Biochemist: The target is integration host factor subunit alpha from Azorhizobium caulinodans.

Target sequence: MAGRTITRADLCEAVYQQVGLSRTESAALVEMVLREIADCLAKGETVKLSSFGSFVVRDKGQRVGRNPKTGEEVPIEPRRVMVFKPSSILKNRINGRTGKAAGRE

Starting minibinder: SHMSGAEAHLFAYLSVIMEALTYVVKRAMALASEREKEGYRAMIRYILRKARKREPLLFRQSAERMIEAGVISREDVEAIEAEPQ

Here is the predicted structure of the unmutated complex.
């Protein structure tokens, strides 16, 4: 069974069904959360969500790549990248470990 | 709701959304006037009331995290718990 992609619409539906906000309120909540997280990351800040993981922004300095057509070395412009580091709780859940109540609730 | 494979983690979606909400509100309140802080608290109380009626486990987990983060008081959560459902 191929993995299914969870979308923004799925998150909004979950808030609607399980939290009980209206559909409009649910969409606004999801938008606010995603927007604020993105704004923090754009500033280069780490976003840590307890029991889920951390979004870490790293700077990549100037590097050298190769032109795939000519083989010629060319500079690669500096850029930022974002790396997600799952929490130990999330890693255990992904691997199906059922130990004690996964540490903290 | 019906779950398949990865959908068995539906509660996990909600937990992440609620944890992210807690994070966002905590950061917003750190820079907010007292009037703005009360607006955030009112929003949090509204969300928790809805969650309590619909999904009590989500309510309990989220409320504890929100108290710990300082975005809502234990007194506010206790008042919500005392409301008729």
């Amino acid at each position: 069974m191929a993995g299914r992609t969870i979308t923004r619409a799925d998150l909004c539906e979950a808030v609607y069904q399980q939290v009980g906000l209206s559909r409009t309120e649910s969409a606004a909540l999801v938008e606010m959360v995603l927007r604020e997280i993105a704004d923090c990351l754009a500033k280069g800040e780490t976003v840590k969500l307890s029991s889920f993981g951390s979004f870490v922004v790293r700077d990549k300095g100037q590097r050298v790549g190769r032109n795939p057509k000519t083989g010629e070395e060319v500079p690669i412009e500096p850029r930022r990248v974002m790396v997600f580091k799952p929490s130990s709780i999330l890693k255990n859940r992904i691997n199906g470990r059922t130990g004690k109540a996964a540490g903290r609730e | 709701s019906h779950m398949s494979g990865a959908e068995a983690h539906l509660f996990a979606y909600l937990s992440v959304i609620m944890e992210a909400l807690t994070y966002v509100v905590k950061r917003a309140m750190a820079l907010a006037s007292e009037r703005e802080k009360e607006g955030y608290r009112a929003m949090i109380r509204y969300i928790l009331r809805k969650a309590r009626k619909r999904e009590p486990l989500l309510f309990r987990q989220s409320a504890e995290r929100m108290i710990e983060a300082g975005v809502i008081s234990r007194e506010d959560v206790e008042a919500i718990e005392a409301e008729p459902q």

Structural biologist: All structures and binding outcomes here are computed, not measured.

Biochemist: What does the binder swap R27H do?

Structural biologist: R27, in helix 1, lies against the target's C40 and forms a salt bridge with its E45. The design probably ranks worse, so the start stays. Histidine reaches both residues, but a hydrogen bond replaces the salt bridge, suggesting that the positive charge matters.

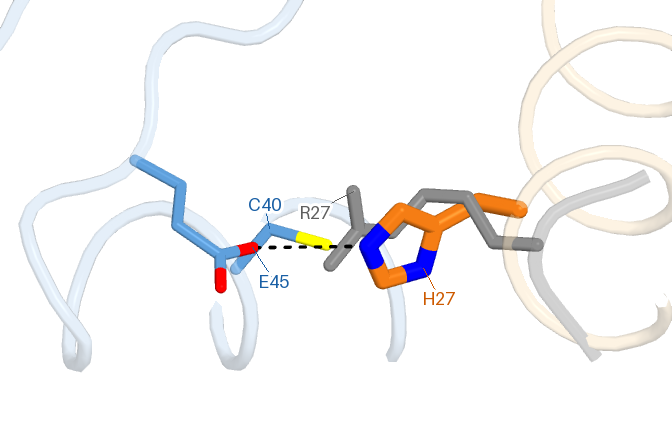
R27H beside target C40 and E45, with the old side chain gray, the new one orange and target residues blue. These views use one predicted model apiece and draw its polar contacts as dashes; the text counts only contacts that most of the models share.

Biochemist: And H9Q+I47L?

Structural biologist: H9, in helix 1, has no consistent partner; I47, in helix 2, touches target L21. The pair is predicted to be harmless, but isn't kept. Q9 grazes target R93 and L47 adds target L29, while binder Y13 loses target I6 and L11, perhaps an even trade.

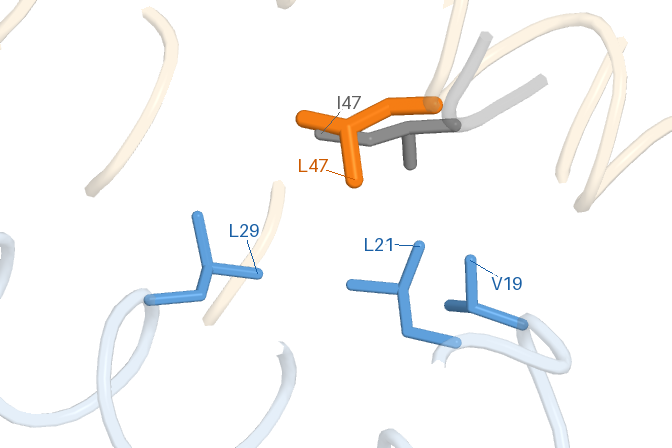
I47L with target V19, L21 and L29.

Biochemist: What about V16F+I17Y, in helix 1?

Structural biologist: V16 meets target F52, and I17 meets target L11 and V15. This design ranks far worse and is dropped. Its placement on the target is too uncertain to interpret. Tyrosine's bulk and hydroxyl may suit that nonpolar patch poorly, but neither swap is tested alone.

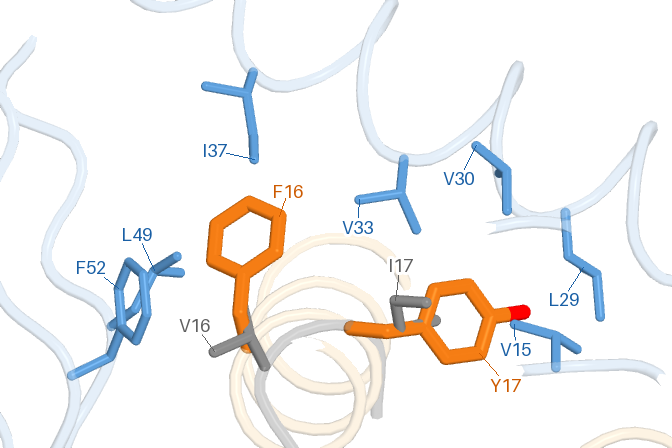
V16F+I17Y among target V15, L29, V30, V33, I37, L49 and F52.

Biochemist: How does A51G fare?

Structural biologist: A51, in helix 2, makes a hydrogen bond with target V19, backbone to backbone. The swap is predicted to destabilize the complex, so alanine stays. The bond survives, and the contacts don't explain the result; glycine's flexibility may weaken the helix.

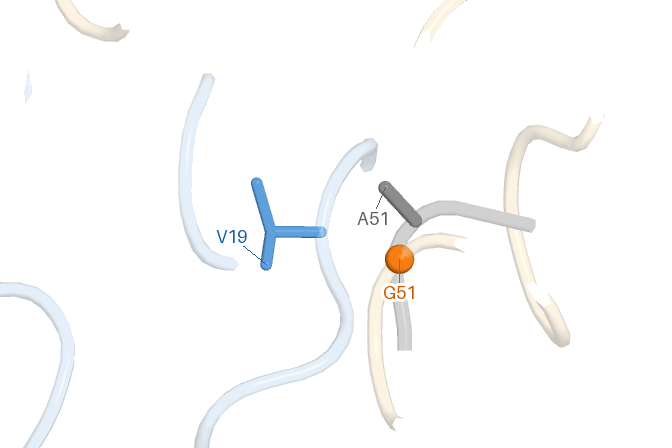
A51G beside target V19.

Biochemist: And I47L+R65D?

Structural biologist: I47 touches target L21, and R65, in helix 3, hydrogen-bonds to target S50. The pair ranks worse and is set aside. No reliable binding arrangement emerges. Since I47L is tolerated alongside H9Q, suspicion falls on the aspartate's negative charge, though only by inference.

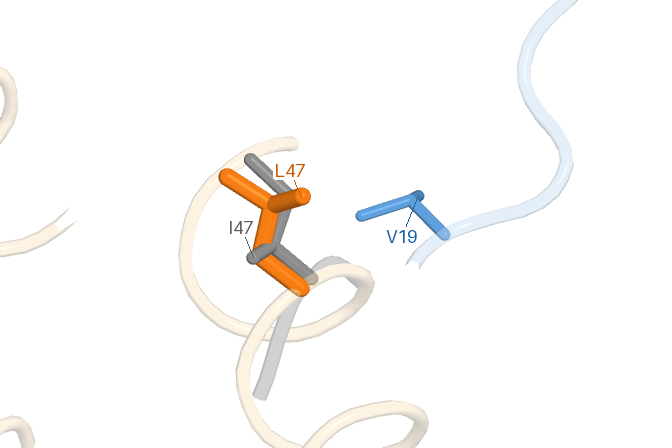
I47L near target V19, with the old binder laid onto the new pose.

Biochemist: What happens with Y13L?

Structural biologist: Y13, in helix 1, rests against target I6 and L11. The swap is predicted to be helpful, giving the best design so far. Leucine retains only target L11, and binder I17 loses target L11 and V15, so contacts don't account for the gain. A smaller nonpolar side chain may simply fit more easily.

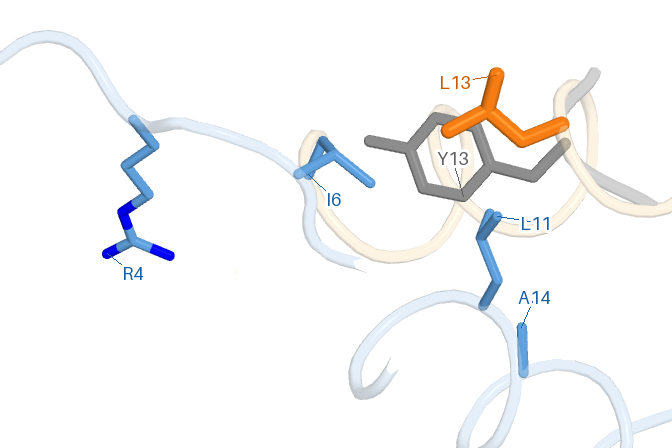
Y13L with target R4, I6, L11 and A14.

Biochemist: Building on that, E7N+Y23A?

Structural biologist: Both sit in helix 1. E7 skims target Q18; Y23 touches target V47 and hydrogen-bonds to the backbone of target T46. The ranking hardly moves, and neither swap is kept. N7 hydrogen-bonds to target Q18, while A23 has no lasting contact. Either the tyrosine contributes little or gains elsewhere offset its loss.

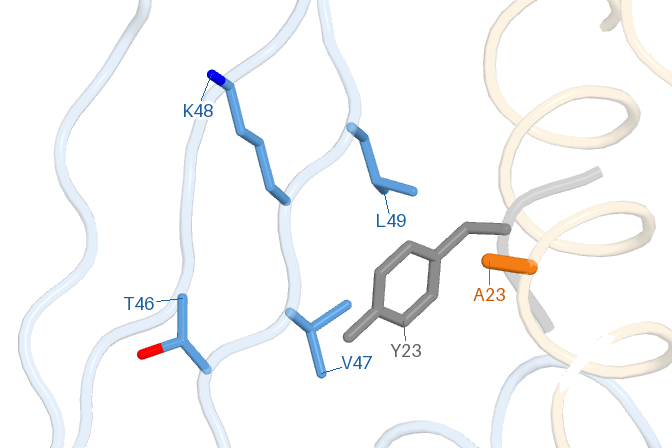
Y23A beside target T46, V47, K48 and L49.

Biochemist: How about E19L+R54Y?

Structural biologist: E19, in helix 1, brushes target L49 and S50. R54, in helix 2, lies along target Q18 and V19 and hydrogen-bonds to the backbone of target Q17. Together the swaps are predicted to be harmful, and are discarded. L19 settles against target L49 and S50, and Y54 against target V19 and G20. Losing arginine's bond at the end of the target helix may outweigh that packing, though either swap could be responsible.

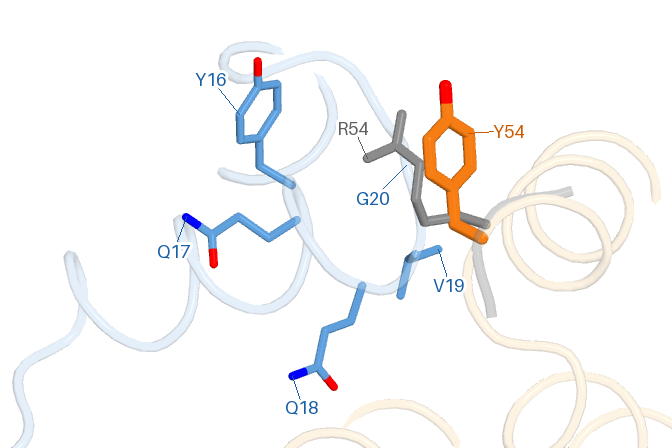
R54Y with target Y16, Q17, Q18, V19 and G20.

Biochemist: And F11A+Y23D?

Structural biologist: F11, in helix 1, has no regular partner, while Y23 engages target T46 and V47. This ranks level with the best design so far, which stays. A11 just reaches target R93, and D23 holds no contact, again hinting that the tyrosine is dispensable.

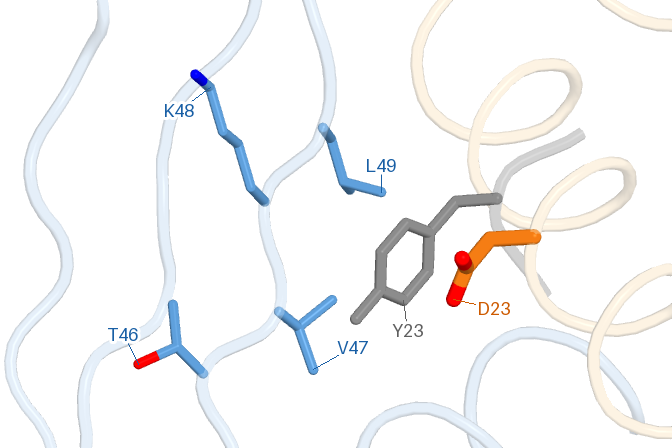
Y23D beside target T46, V47, K48 and L49.

Biochemist: What does V16F+E55N+R65K do?

Structural biologist: V16 touches target F52, the loop residue E55 grazes target Q18, and R65 now has no steady partner. The design ranks far better, and all three swaps carry forward. F16 nestles among target L34, I37, L49, F52 and F55. N55 hydrogen-bonds to target Q18, and K65 to target S51. Filling that hydrophobic pocket plausibly helps, although no swap is isolated. It also suggests that V16F+I17Y suffers from the tyrosine, or from two adjacent rings.

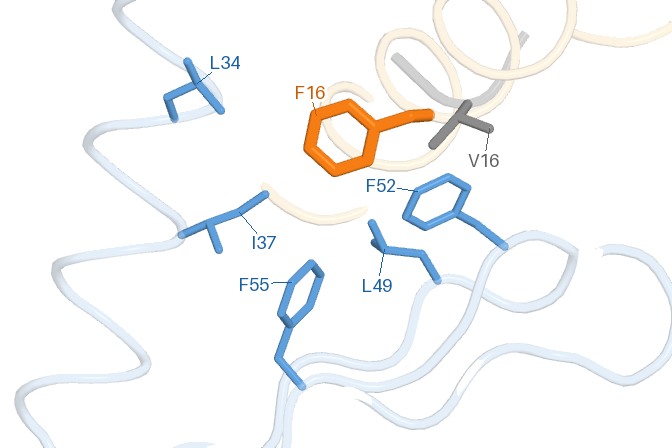
V16F among target L34, I37, L49, F52 and F55.

Biochemist: What about A12F+A28K, in helix 1?

Structural biologist: A12 only brushes target F52 and R93, and A28 lacks a consistent contact. The pair is predicted to stabilize the complex slightly, and is kept. F12 lies against target L90 and R93, while K28 forms a salt bridge with target E36. Added burial, charge pairing or both could explain it.

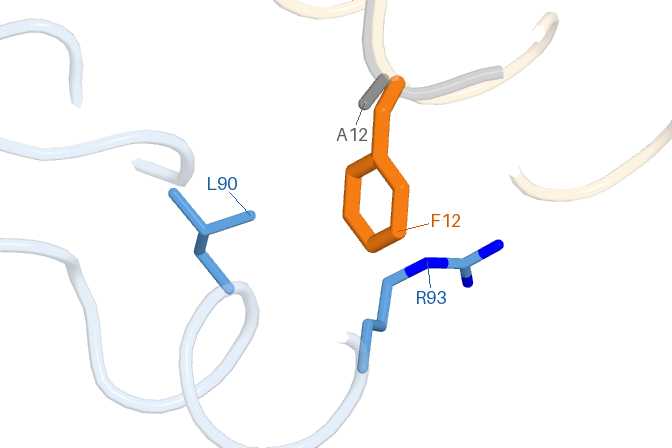
A12F with target L90 and R93.

Biochemist: And F11W+Y23L+K65S?

Structural biologist: Here F11 grazes target R93, Y23 rests on target V47 and L49, and K65 lightly touches target S50 and S51. The predicted effect is neutral, so none is adopted. W11 and S65 have no stable partners, and L23 only skims the target strand. These positions seem to bear little load.

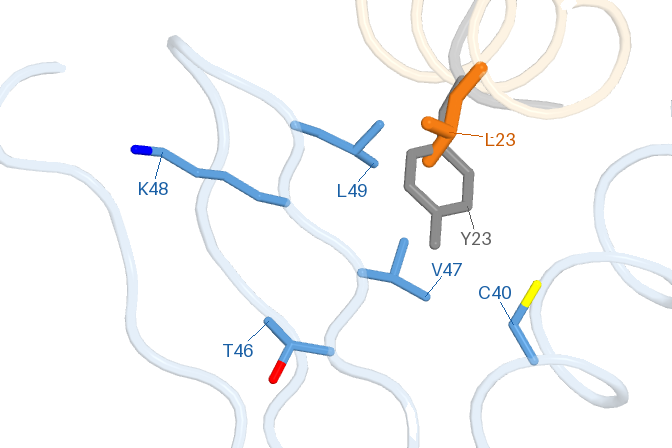
Y23L near target C40, T46, V47, K48 and L49.

Biochemist: How does L14A+N55E compare?

Structural biologist: L14, in helix 1, contacts the target's A14 and Q18, and N55 hydrogen-bonds to that same Q18. This ranks better, becoming the best design so far. Alanine keeps both of leucine's partners, while the restored E55 merely brushes target Q18. Binder I17 gains target L29 and V30, so a smaller residue at 14 may let the helix settle, though the two swaps can't be separated.

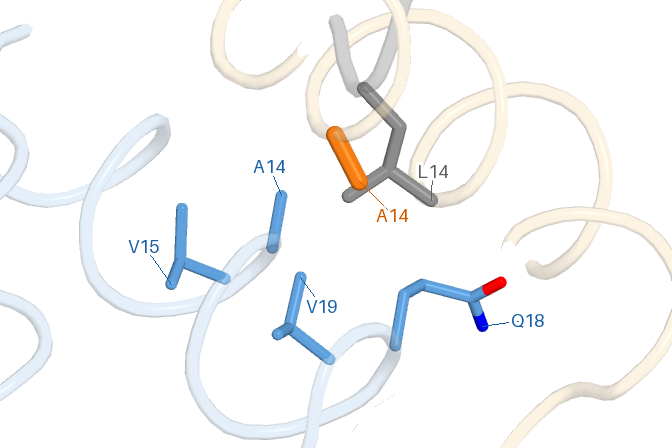
L14A facing target A14, V15, Q18 and V19.

Biochemist: And F12L+S15E+Y23V?

Structural biologist: Along helix 1, F12 touches target F52, L90 and R93, S15 grazes target F52, and Y23 meets target V47 and L49. Predicted to destabilize the complex, the trio is dropped. L12 keeps only target R93, V23 only target L49, and E15 has no steady partner. Because position 23 tolerates other swaps, losing the ring at 12 or adding charge at 15 seems the likelier cause.

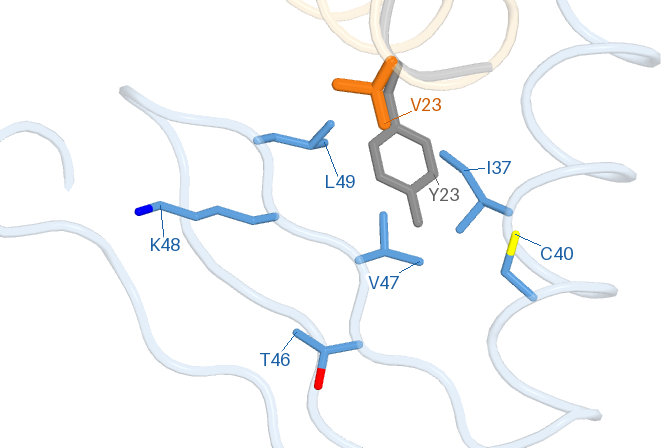
Y23V with target I37, C40, T46, V47, K48 and L49.

Biochemist: Which design is best overall?

Structural biologist: The one carrying A12F+Y13L+L14A+V16F+A28K+R65K. It ranks far better than the start, and its interface is confidently predicted.

Its sequence: SHMSGAEAHLFFLASFIMEALTYVVKRKMALASEREKEGYRAMIRYILRKARKREPLLFRQSAEKMIEAGVISREDVEAIEAEPQ

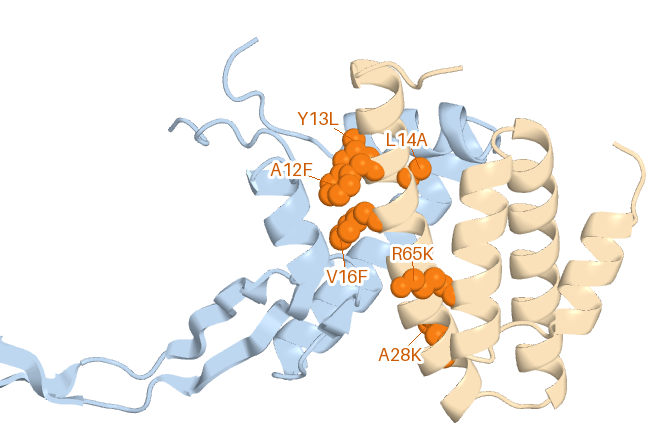
The final complex, with the target pale blue, the binder pale orange and side chains that differ from the start as orange spheres.

Biochemist: So what does this target want from a binder?

Structural biologist: The predictions favor a hydrophobic face on binder helix 1, with sizes matched to the surface: phenylalanine at 16 against target L49 and F52, another at 12 against target L90 and R93, leucine at 13, a small residue at 14, and isoleucine at 17. Of these, only leucine at 13 is supported by a lone swap.

Around that face, they favor positive side chains at 27 and 28, opposite target E45 and E36, and arginine at 54 to bond with the target backbone at Y16 and Q17. Binder positions 11 and 23 look permissive, and 65 accepts lysine or serine.

They disfavor glycine at 51 and probably histidine at 27. The combinations to avoid are F16 with Y17, L47 with D65, L19 with Y54, and L12 with E15 and V23.